# Nanobody design against a Halodesulfovibrio KilA-N domain-containing protein

Target, the KilA-N domain-containing protein from Halodesulfovibrio sp.: MKRQVELTFNGITALIESDDEGFFNLKDIWKSFKLPDSKRPQNWRDEMRRVLENDAKLRHYGKGRNSKLLADEDAVYAYAGWVQPEFAF

Starting nanobody, numbered sequentially rather than by an antibody scheme: DVQLVESGGGLVQPGGSLRLSCAASESVFRSGFMAWYRQGPGEQRELVAVISSSGSTGYADSVKGRFTISRDNAKNMVYLLMSNLRPEDTAVYYCNRIYIPPWGQGTQVTVSS

This is the structural model for those sequences.
């Protein structure tokens, strides 16, 4: 079932759609908002990321340039919070 | 429908202990992860600890070995046991699910001699 989330970075707001299974590709979000290299999803390595991955809310597929980091809605918001804490509130 | 009530803060000397409590509505508690965050003066809110619905836990490096997060699913409660407290732990502590408003008022923890 497709899902939608609304994200805002640096004053730019966009409505982002999931795949048919309700997962969002974090690399696509990073690219769409032109976020800095330091905020690439692969650089997100804190305990929140680890626990989300253990609960299958965040899933990594493939290697290198073809890899995907797929996130459900909760994991998208967690990524956004890691990228820009003031985005959180 | 989202209710978050933090309690248990206070003034404590360095090396002391406190136990924070978080009462959450059932809808918040069941939806996923619960976490503790803290915000010191002039600082951004930072993740302190996280616990999943399955009981997996994670901690910020600054509190590993000193803080313990736990949950009581029957009571919709989340706890943060803080031991060996340091002045840099001084902050307002908030509980919430991973990253979704609203926030509670928080509970103040002050570590000072």
């Amino acid at each position: 079932m497709k899902r939608q989330v609304e994200l805002t970075f640096n004053g730019i707001t966009a409505l982002i759609e999931s795949d048919d299974e309700g997962f969002f590709n974090l690399k696509d979000i990073w690219k769409s908002f032109k976020l800095p290299d330091s905020k690439r999803p692969q650089n997100w390595r804190d305990e929140m990321r680890r626990v989300l991955e253990n609960d299958a809310k965040l899933r990594h597929y493939g290697k290198g340039r073809n890899s995907k980091l797929l996130a459900d809605e909760d994991a998208v918001y967690a990524y956004a919070g890691w990228v820009q804490p003031e985005f959180a509130f | 429908d989202v209710q978050l009530v933090e309690s248990g803060g206070g003034l404590v000397q360095p090396g002391g202990s406190l136990r924070l409590s978080c009462a959450a509505s059932e809808s918040v508690f069941r939806s996923g992860f619960m976490a503790w965050y803290r915000q010191g003066p002039g600082e951004q809110r930072e993740l302190v600890a996280v616990i999943s619905s399955s009981g997996s836990t994670g901690y910020a490096d600054s509190v590993k070995g000193r803080f313990t997060i736990s949950r009581d699913n029957a009571k919709n409660m989340v706890y943060l046991l803080m031991s060996n407290l340091r002045p840099e732990d001084t902050a307002v502590y908030y509980c919430n699910r991973i990253y979704i408003p609203p926030w509670g008022q928080g509970t103040q923890v002050t570590v000072s001699s």

All structures and binding outcomes here were predicted from modelled complexes, not measured.

## CDR3 and the neighbouring loops

The model indicated that the binder mutations T57D, Y99I and P101Y together left binding about the same. D57 kept a backbone hydrogen bond to target R50, and position 101 made no lasting contact with either side chain. Y99 had rested against target G81 and A88, which isoleucine only grazed. The starting design was retained.

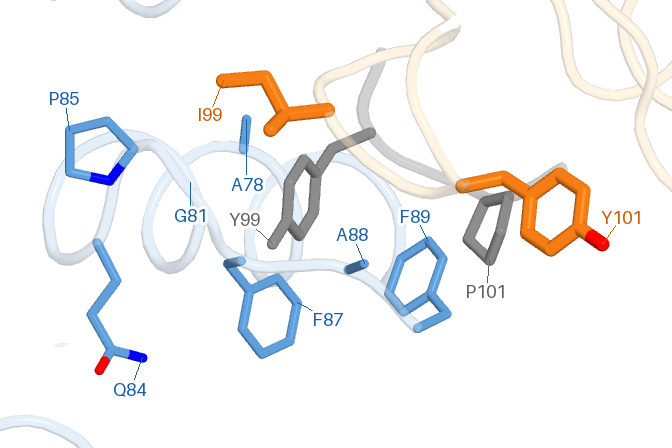
Y99I and P101Y with target G81, F87 and A88, showing old side chains in gray, new ones in orange and target residues in blue. In every panel, a dashed line is a polar contact in that particular model; the description keeps to bonds found in a majority of the models.

F33V, G58Y and I100R, placed in the starting design, shifted predicted binding favorably. V33 traded target V51 and L52 for D74, and Y58 leaned on target E47. R100 kept isoleucine's contact with target Y77 and added salt bridges to E73 and D74. Binder S53 gained hydrogen bonds to target D55, while binder Y59 lost its bond to target E47. Charge pairing plausibly helped, though no mutation was isolated here. All three were carried forward.

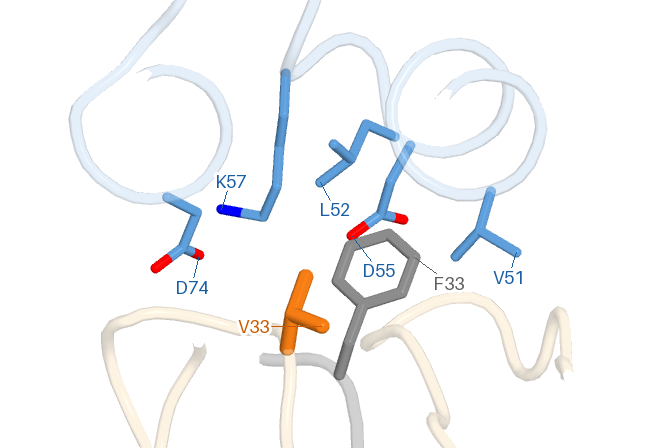
F33V with target V51, L52, K57 and D74.

S53T, in CDR2, was predicted to do little to binding. Threonine kept the backbone hydrogen bond to target D55 but lost serine's additional bond, suggesting that it was dispensable. Serine stayed.

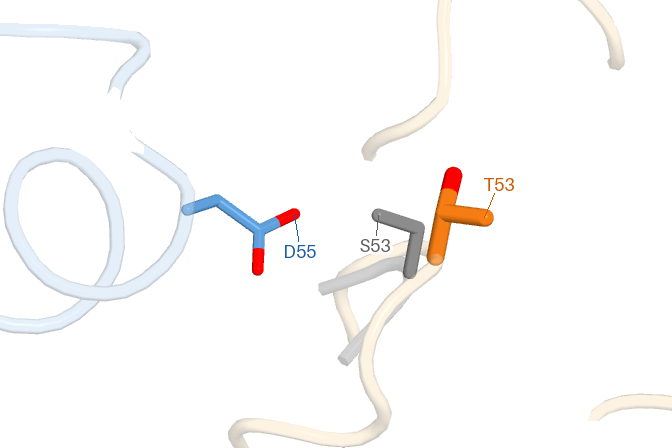
S53T beside target D55.

The Y99I variant was a worse predicted binder than the best design so far. Tyrosine had covered target Y77, A78, G81 and A88, whereas isoleucine reached only A88. A broad ring probably suits the shallow surface left by alanine and glycine. The first variant had tolerated this mutation, however, so its cost appeared to depend on the surrounding sequence.

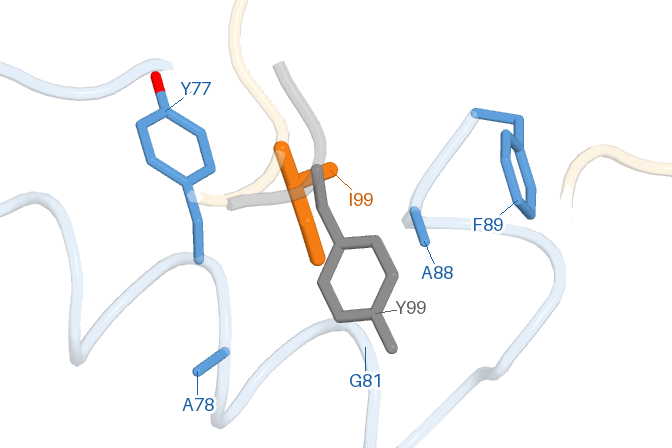
Y99I with target Y77, A78, G81 and A88.

For R100L, the prediction was weaker binding. Leucine still touched target Y77 but could not form the salt bridges to E73 and D74, and binder I98 shifted away from target Y77 and A78. Hydrophobic contact alone seemed a poor substitute for arginine beside two acids. R100 stayed.

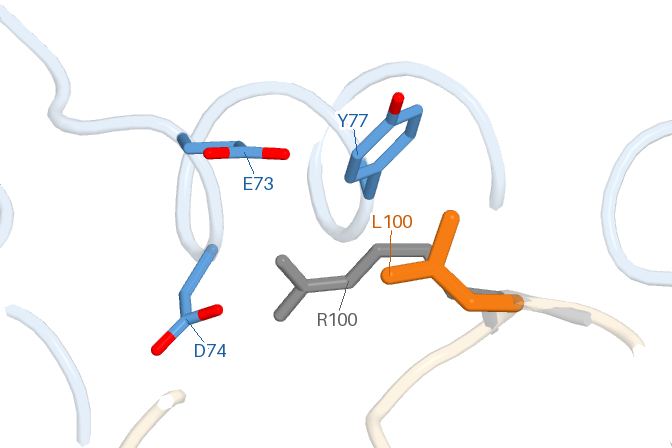
R100L with target E73, D74 and Y77.

## CDR1, CDR3 and the target helix around D74

The computed effect of G32H was favorable. Glycine had only brushed target D55 and K57. Histidine lay against target D74 and hydrogen-bonded to it, and binder V33 gained a backbone hydrogen bond to the same residue. Giving this carboxylate a donor where there had been no side chain likely explained the gain. H32 was carried forward.

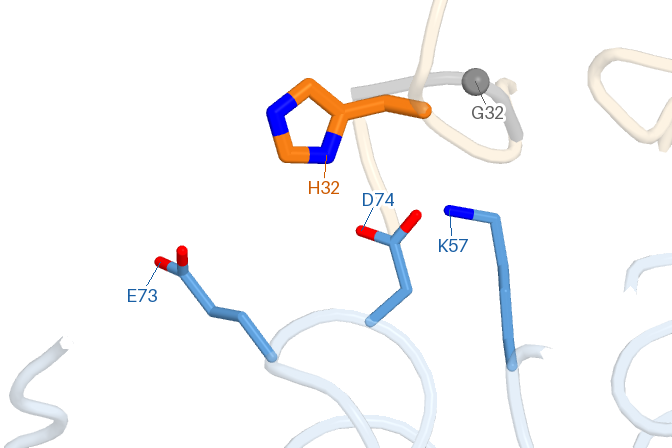
G32H with target K57, E73 and D74.

According to the model, S31A, I98F and Y99L greatly weakened the interface. A31 kept the backbone hydrogen bond to target K57, and F98 held target M48 and A78 but lost Y77. L99 left target A78, G81 and A88 for Y77 and F89. Losing the tyrosine may have contributed, but its effect could not be separated from the others. None was kept.

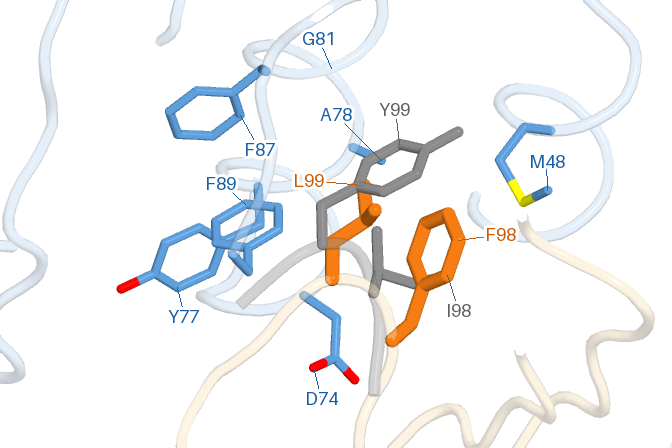
I98F and Y99L with target M48, Y77, A78, G81 and F89.

I98P, placed in the best design so far, left predicted binding about where it was. Proline kept target M48 and A78 and exchanged Y77 for D74. Binder V33, L47 and V50 gained hydrophobic contacts, while S52 lost its hydrogen bond to target D55 and R100 its salt bridge to target D74. These changes may have cancelled out, and isoleucine was retained.

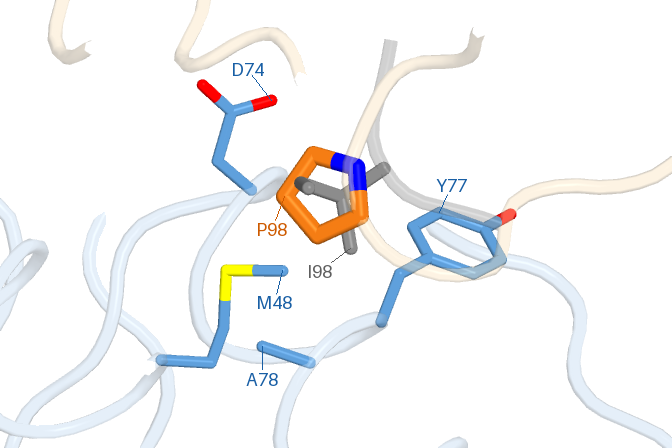
I98P with target M48, D74, Y77 and A78.

S31L, V50D and Y99M were predicted to reduce binding sharply. The model could not place this variant reliably, so its contacts offered no explanation. V50 had sat against target M48, where a charged aspartate would probably be costly, and the Y99 ring was also gone. The variant was dropped.

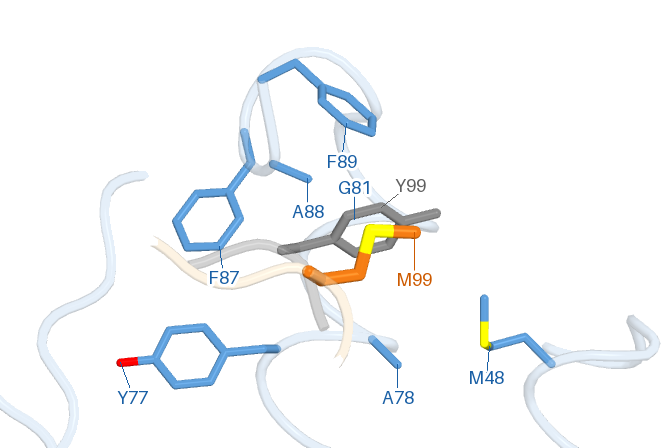
Y99M with target M48, A78, G81 and A88.

The variant with S54A, Y99Q and R100F was a worse binder in the model. A54 kept only the backbone hydrogen bond to target D55, and Q99 touched only target A88. F100 met target Y77 without the salt bridges to E73 and D74. Binder R97 took over both acids, apparently too little to offset the combined losses.

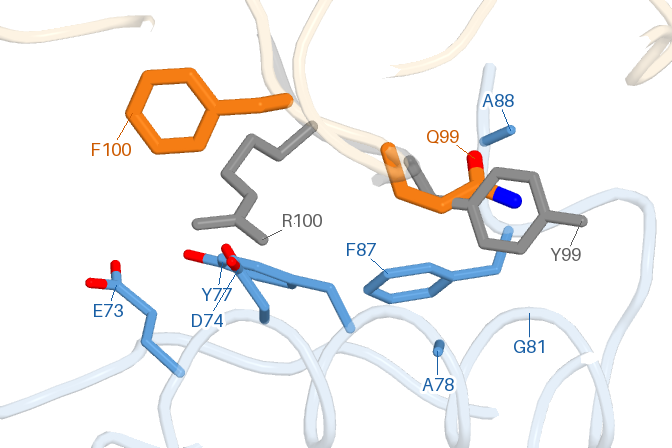
Y99Q and R100F with target E73, D74, Y77 and A88.

For H32D, Y99L and R100T, the prediction was far weaker binding, with no dependable bound structure. Replacing H32 and R100 removed two partners of target D74 and introduced a negative charge nearby. Repulsion was therefore plausible, as was a cost from losing Y99, but neither could be confirmed. The best design so far stood.

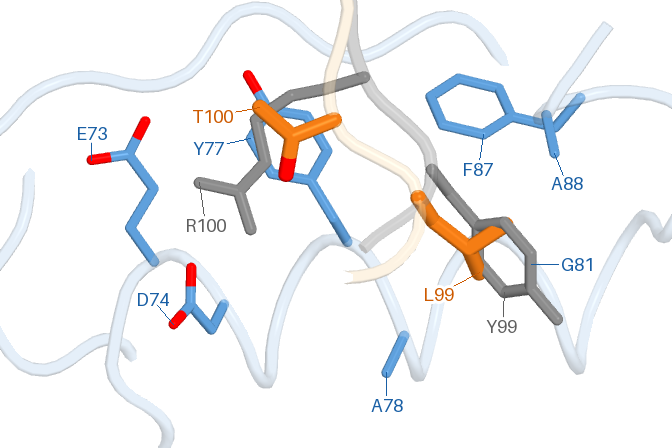
Y99L and R100T with target E73, D74, A78 and G81.

## CDR2 and the target helix from E47 to D55

The computed effect of S31G, S56T and I98P was favorable. G31 preserved the backbone hydrogen bond to target K57. T56 hydrogen-bonded to target N54, which serine had only skimmed. P98 again met target M48, D74 and A78, and binder R100 again lost its bridge to D74. Since I98P alone had been neutral, the gain probably required at least one of the other mutations. All three were carried forward.

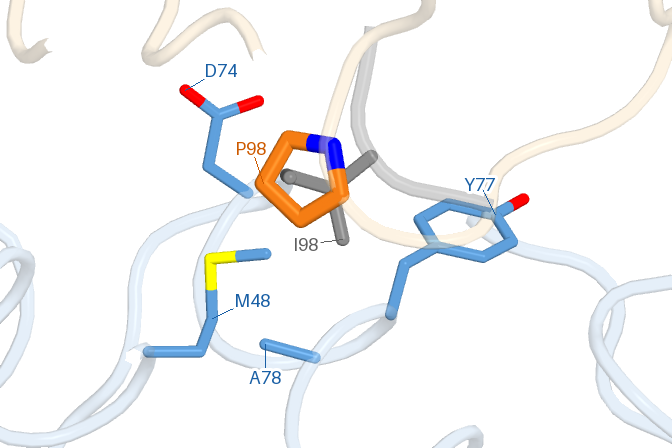
I98P with target M48, D74 and A78.

The model indicated that V50P, S52L and R100P severely weakened the interface, and it found no convincing placement. The replaced residues had engaged both helices: V50 at target M48 and V51, S52 at target D55, and R100 at target E73 and Y77. The prolines may also have distorted the binder's backbone. None was adopted.

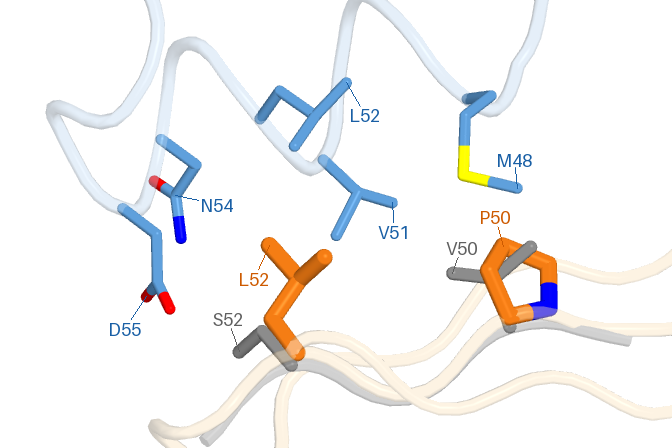
V50P and S52L, with the variant laid onto the earlier design's pose, beside target M48, V51 and D55.

S54I, added to the best design so far, left predicted binding essentially unchanged. Isoleucine rested against target D55 instead of hydrogen-bonding to it, and binder S52 lost its bond there too. Either these bonds contributed little or the new packing compensated. Serine stayed.

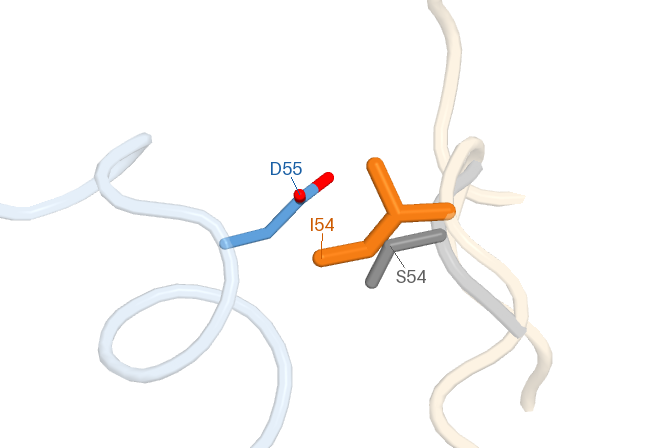
S54I beside target D55.

Y58G, a return to the starting residue, was predicted to enhance binding. The ring's contact with target E47 disappeared, as did binder S53's bonds to target D55. In exchange, binder T57 and Y59 made backbone hydrogen bonds to target R50 and E47, respectively. Glycine probably let this stretch of backbone settle against the helix, and it was carried forward. Y58 had arrived in a successful group of mutations, yet by this stage the design fared better without it.

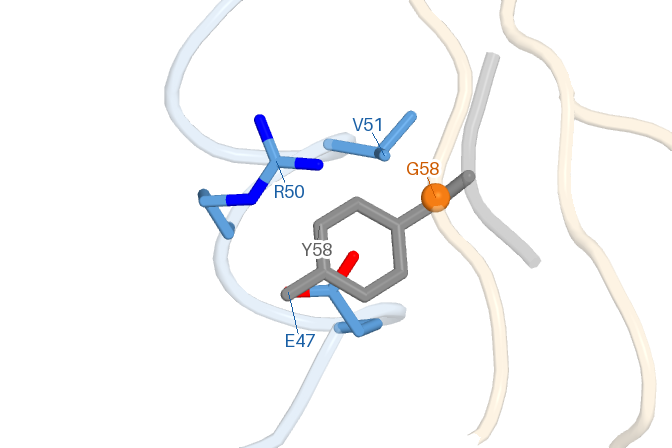
Y58G with target E47, R50 and V51.

The variant with G31R, G58S and R100K was a worse predicted binder than the best design so far. R31 kept the backbone bond to target K57, and S58 hydrogen-bonded to target E47. Despite its charge, K100 touched only target Y77, leaving E73 to binder R97. Binder S52 and T56 lost hydrogen bonds while S53 regained its own. No single cause could be assigned, and the variant was dropped.

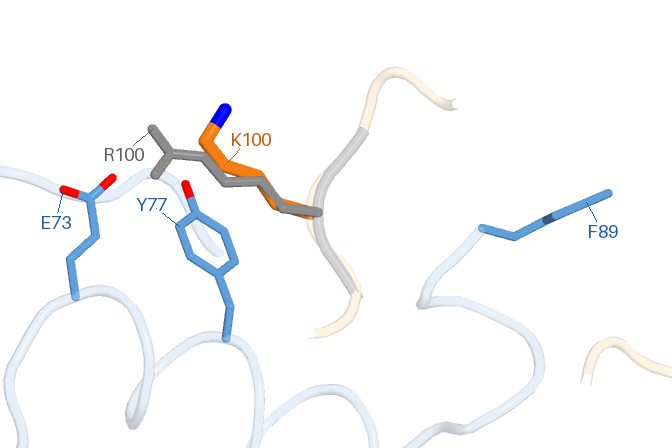
R100K with target E73, Y77 and F89.

For V33L, V50F and T57S, the prediction was roughly unchanged binding. L33 exchanged target K57 for M48, and F50 added target E47 to its contacts. S57 lost the backbone bond to target R50, and binder T56 let go of target N54. Extra packing may have balanced these losses. None was kept.

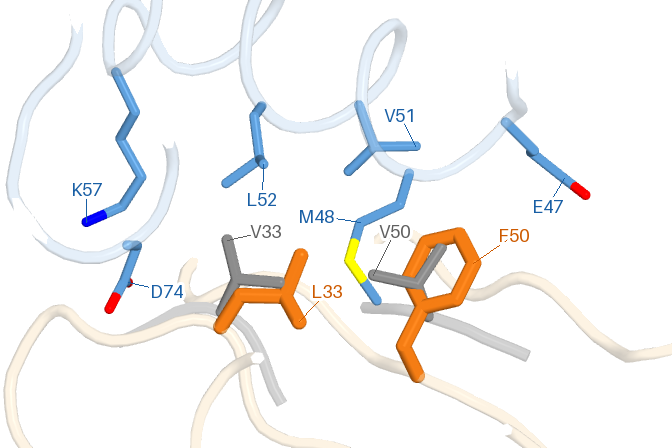
V33L and V50F with target E47, M48, V51 and L52.

The computed effect of S53R was negligible. Serine had scarcely reached target D55, whereas arginine formed a salt bridge with it and bonded to its backbone. Arginine also lay against the like-charged target K57, and binder S52 and S54 lost their bonds to D55, plausibly cancelling the benefit. S53 stayed.

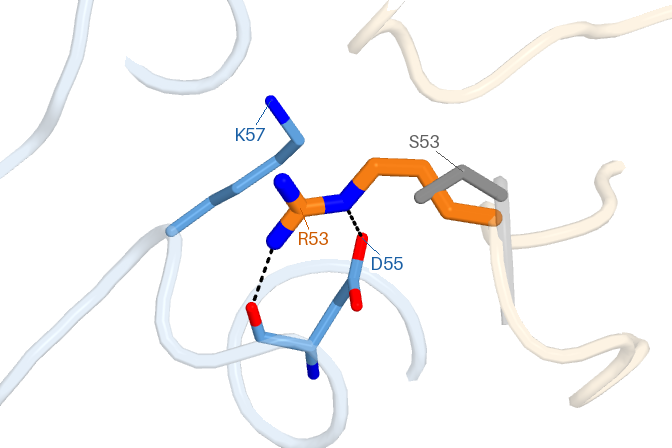
S53R with target D55 and K57.

## The whole interface

The best design overall carried S31G, G32H, F33V, S56T, I98P and I100R. It was predicted to bind far better than the starting nanobody, and its interface was modelled with confidence.

Final sequence: DVQLVESGGGLVQPGGSLRLSCAASESVFRGHVMAWYRQGPGEQRELVAVISSSGTTGYADSVKGRFTISRDNAKNMVYLLMSNLRPEDTAVYYCNRPYRPPWGQGTQVTVSS

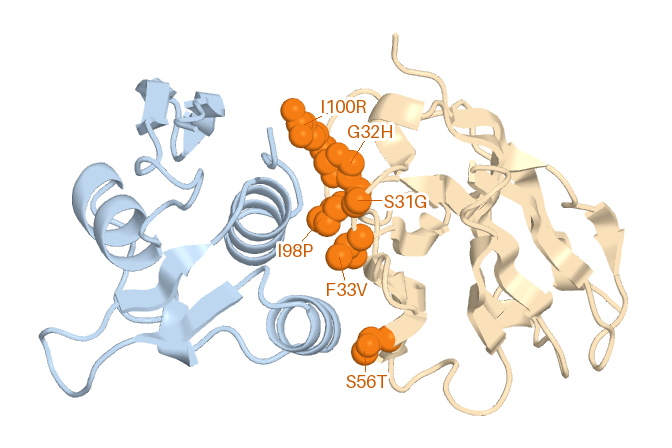
The final complex, with the target in pale blue, the binder in pale orange and side chains that differ from the start as orange spheres.

The predictions favored polar partners for the target's acidic E73 and D74: histidine at binder position 32 to hydrogen-bond to D74, and arginine at 100 to pair with E73 while lying against target Y77. They also favored tyrosine at 99, over target A78 and G81, and glycine at 58, flanked by backbone bonds to target E47 and R50. Single mutations supported each of these choices.

Around those positions, nonpolar binder residues at 33, 47, 50 and 98 covered target M48, V51, L52 and A78, with some latitude in size. Small hydroxyl side chains at 52, 54 and 56 met target N54 and D55, although single mutations near D55 made little predicted difference.

The predictions argued against an aliphatic replacement for R100, removing the Y99 ring, or a bulky residue at 58. Acids at 32 or 50 and prolines at 50 or 100 also looked risky, though they appeared only alongside other mutations.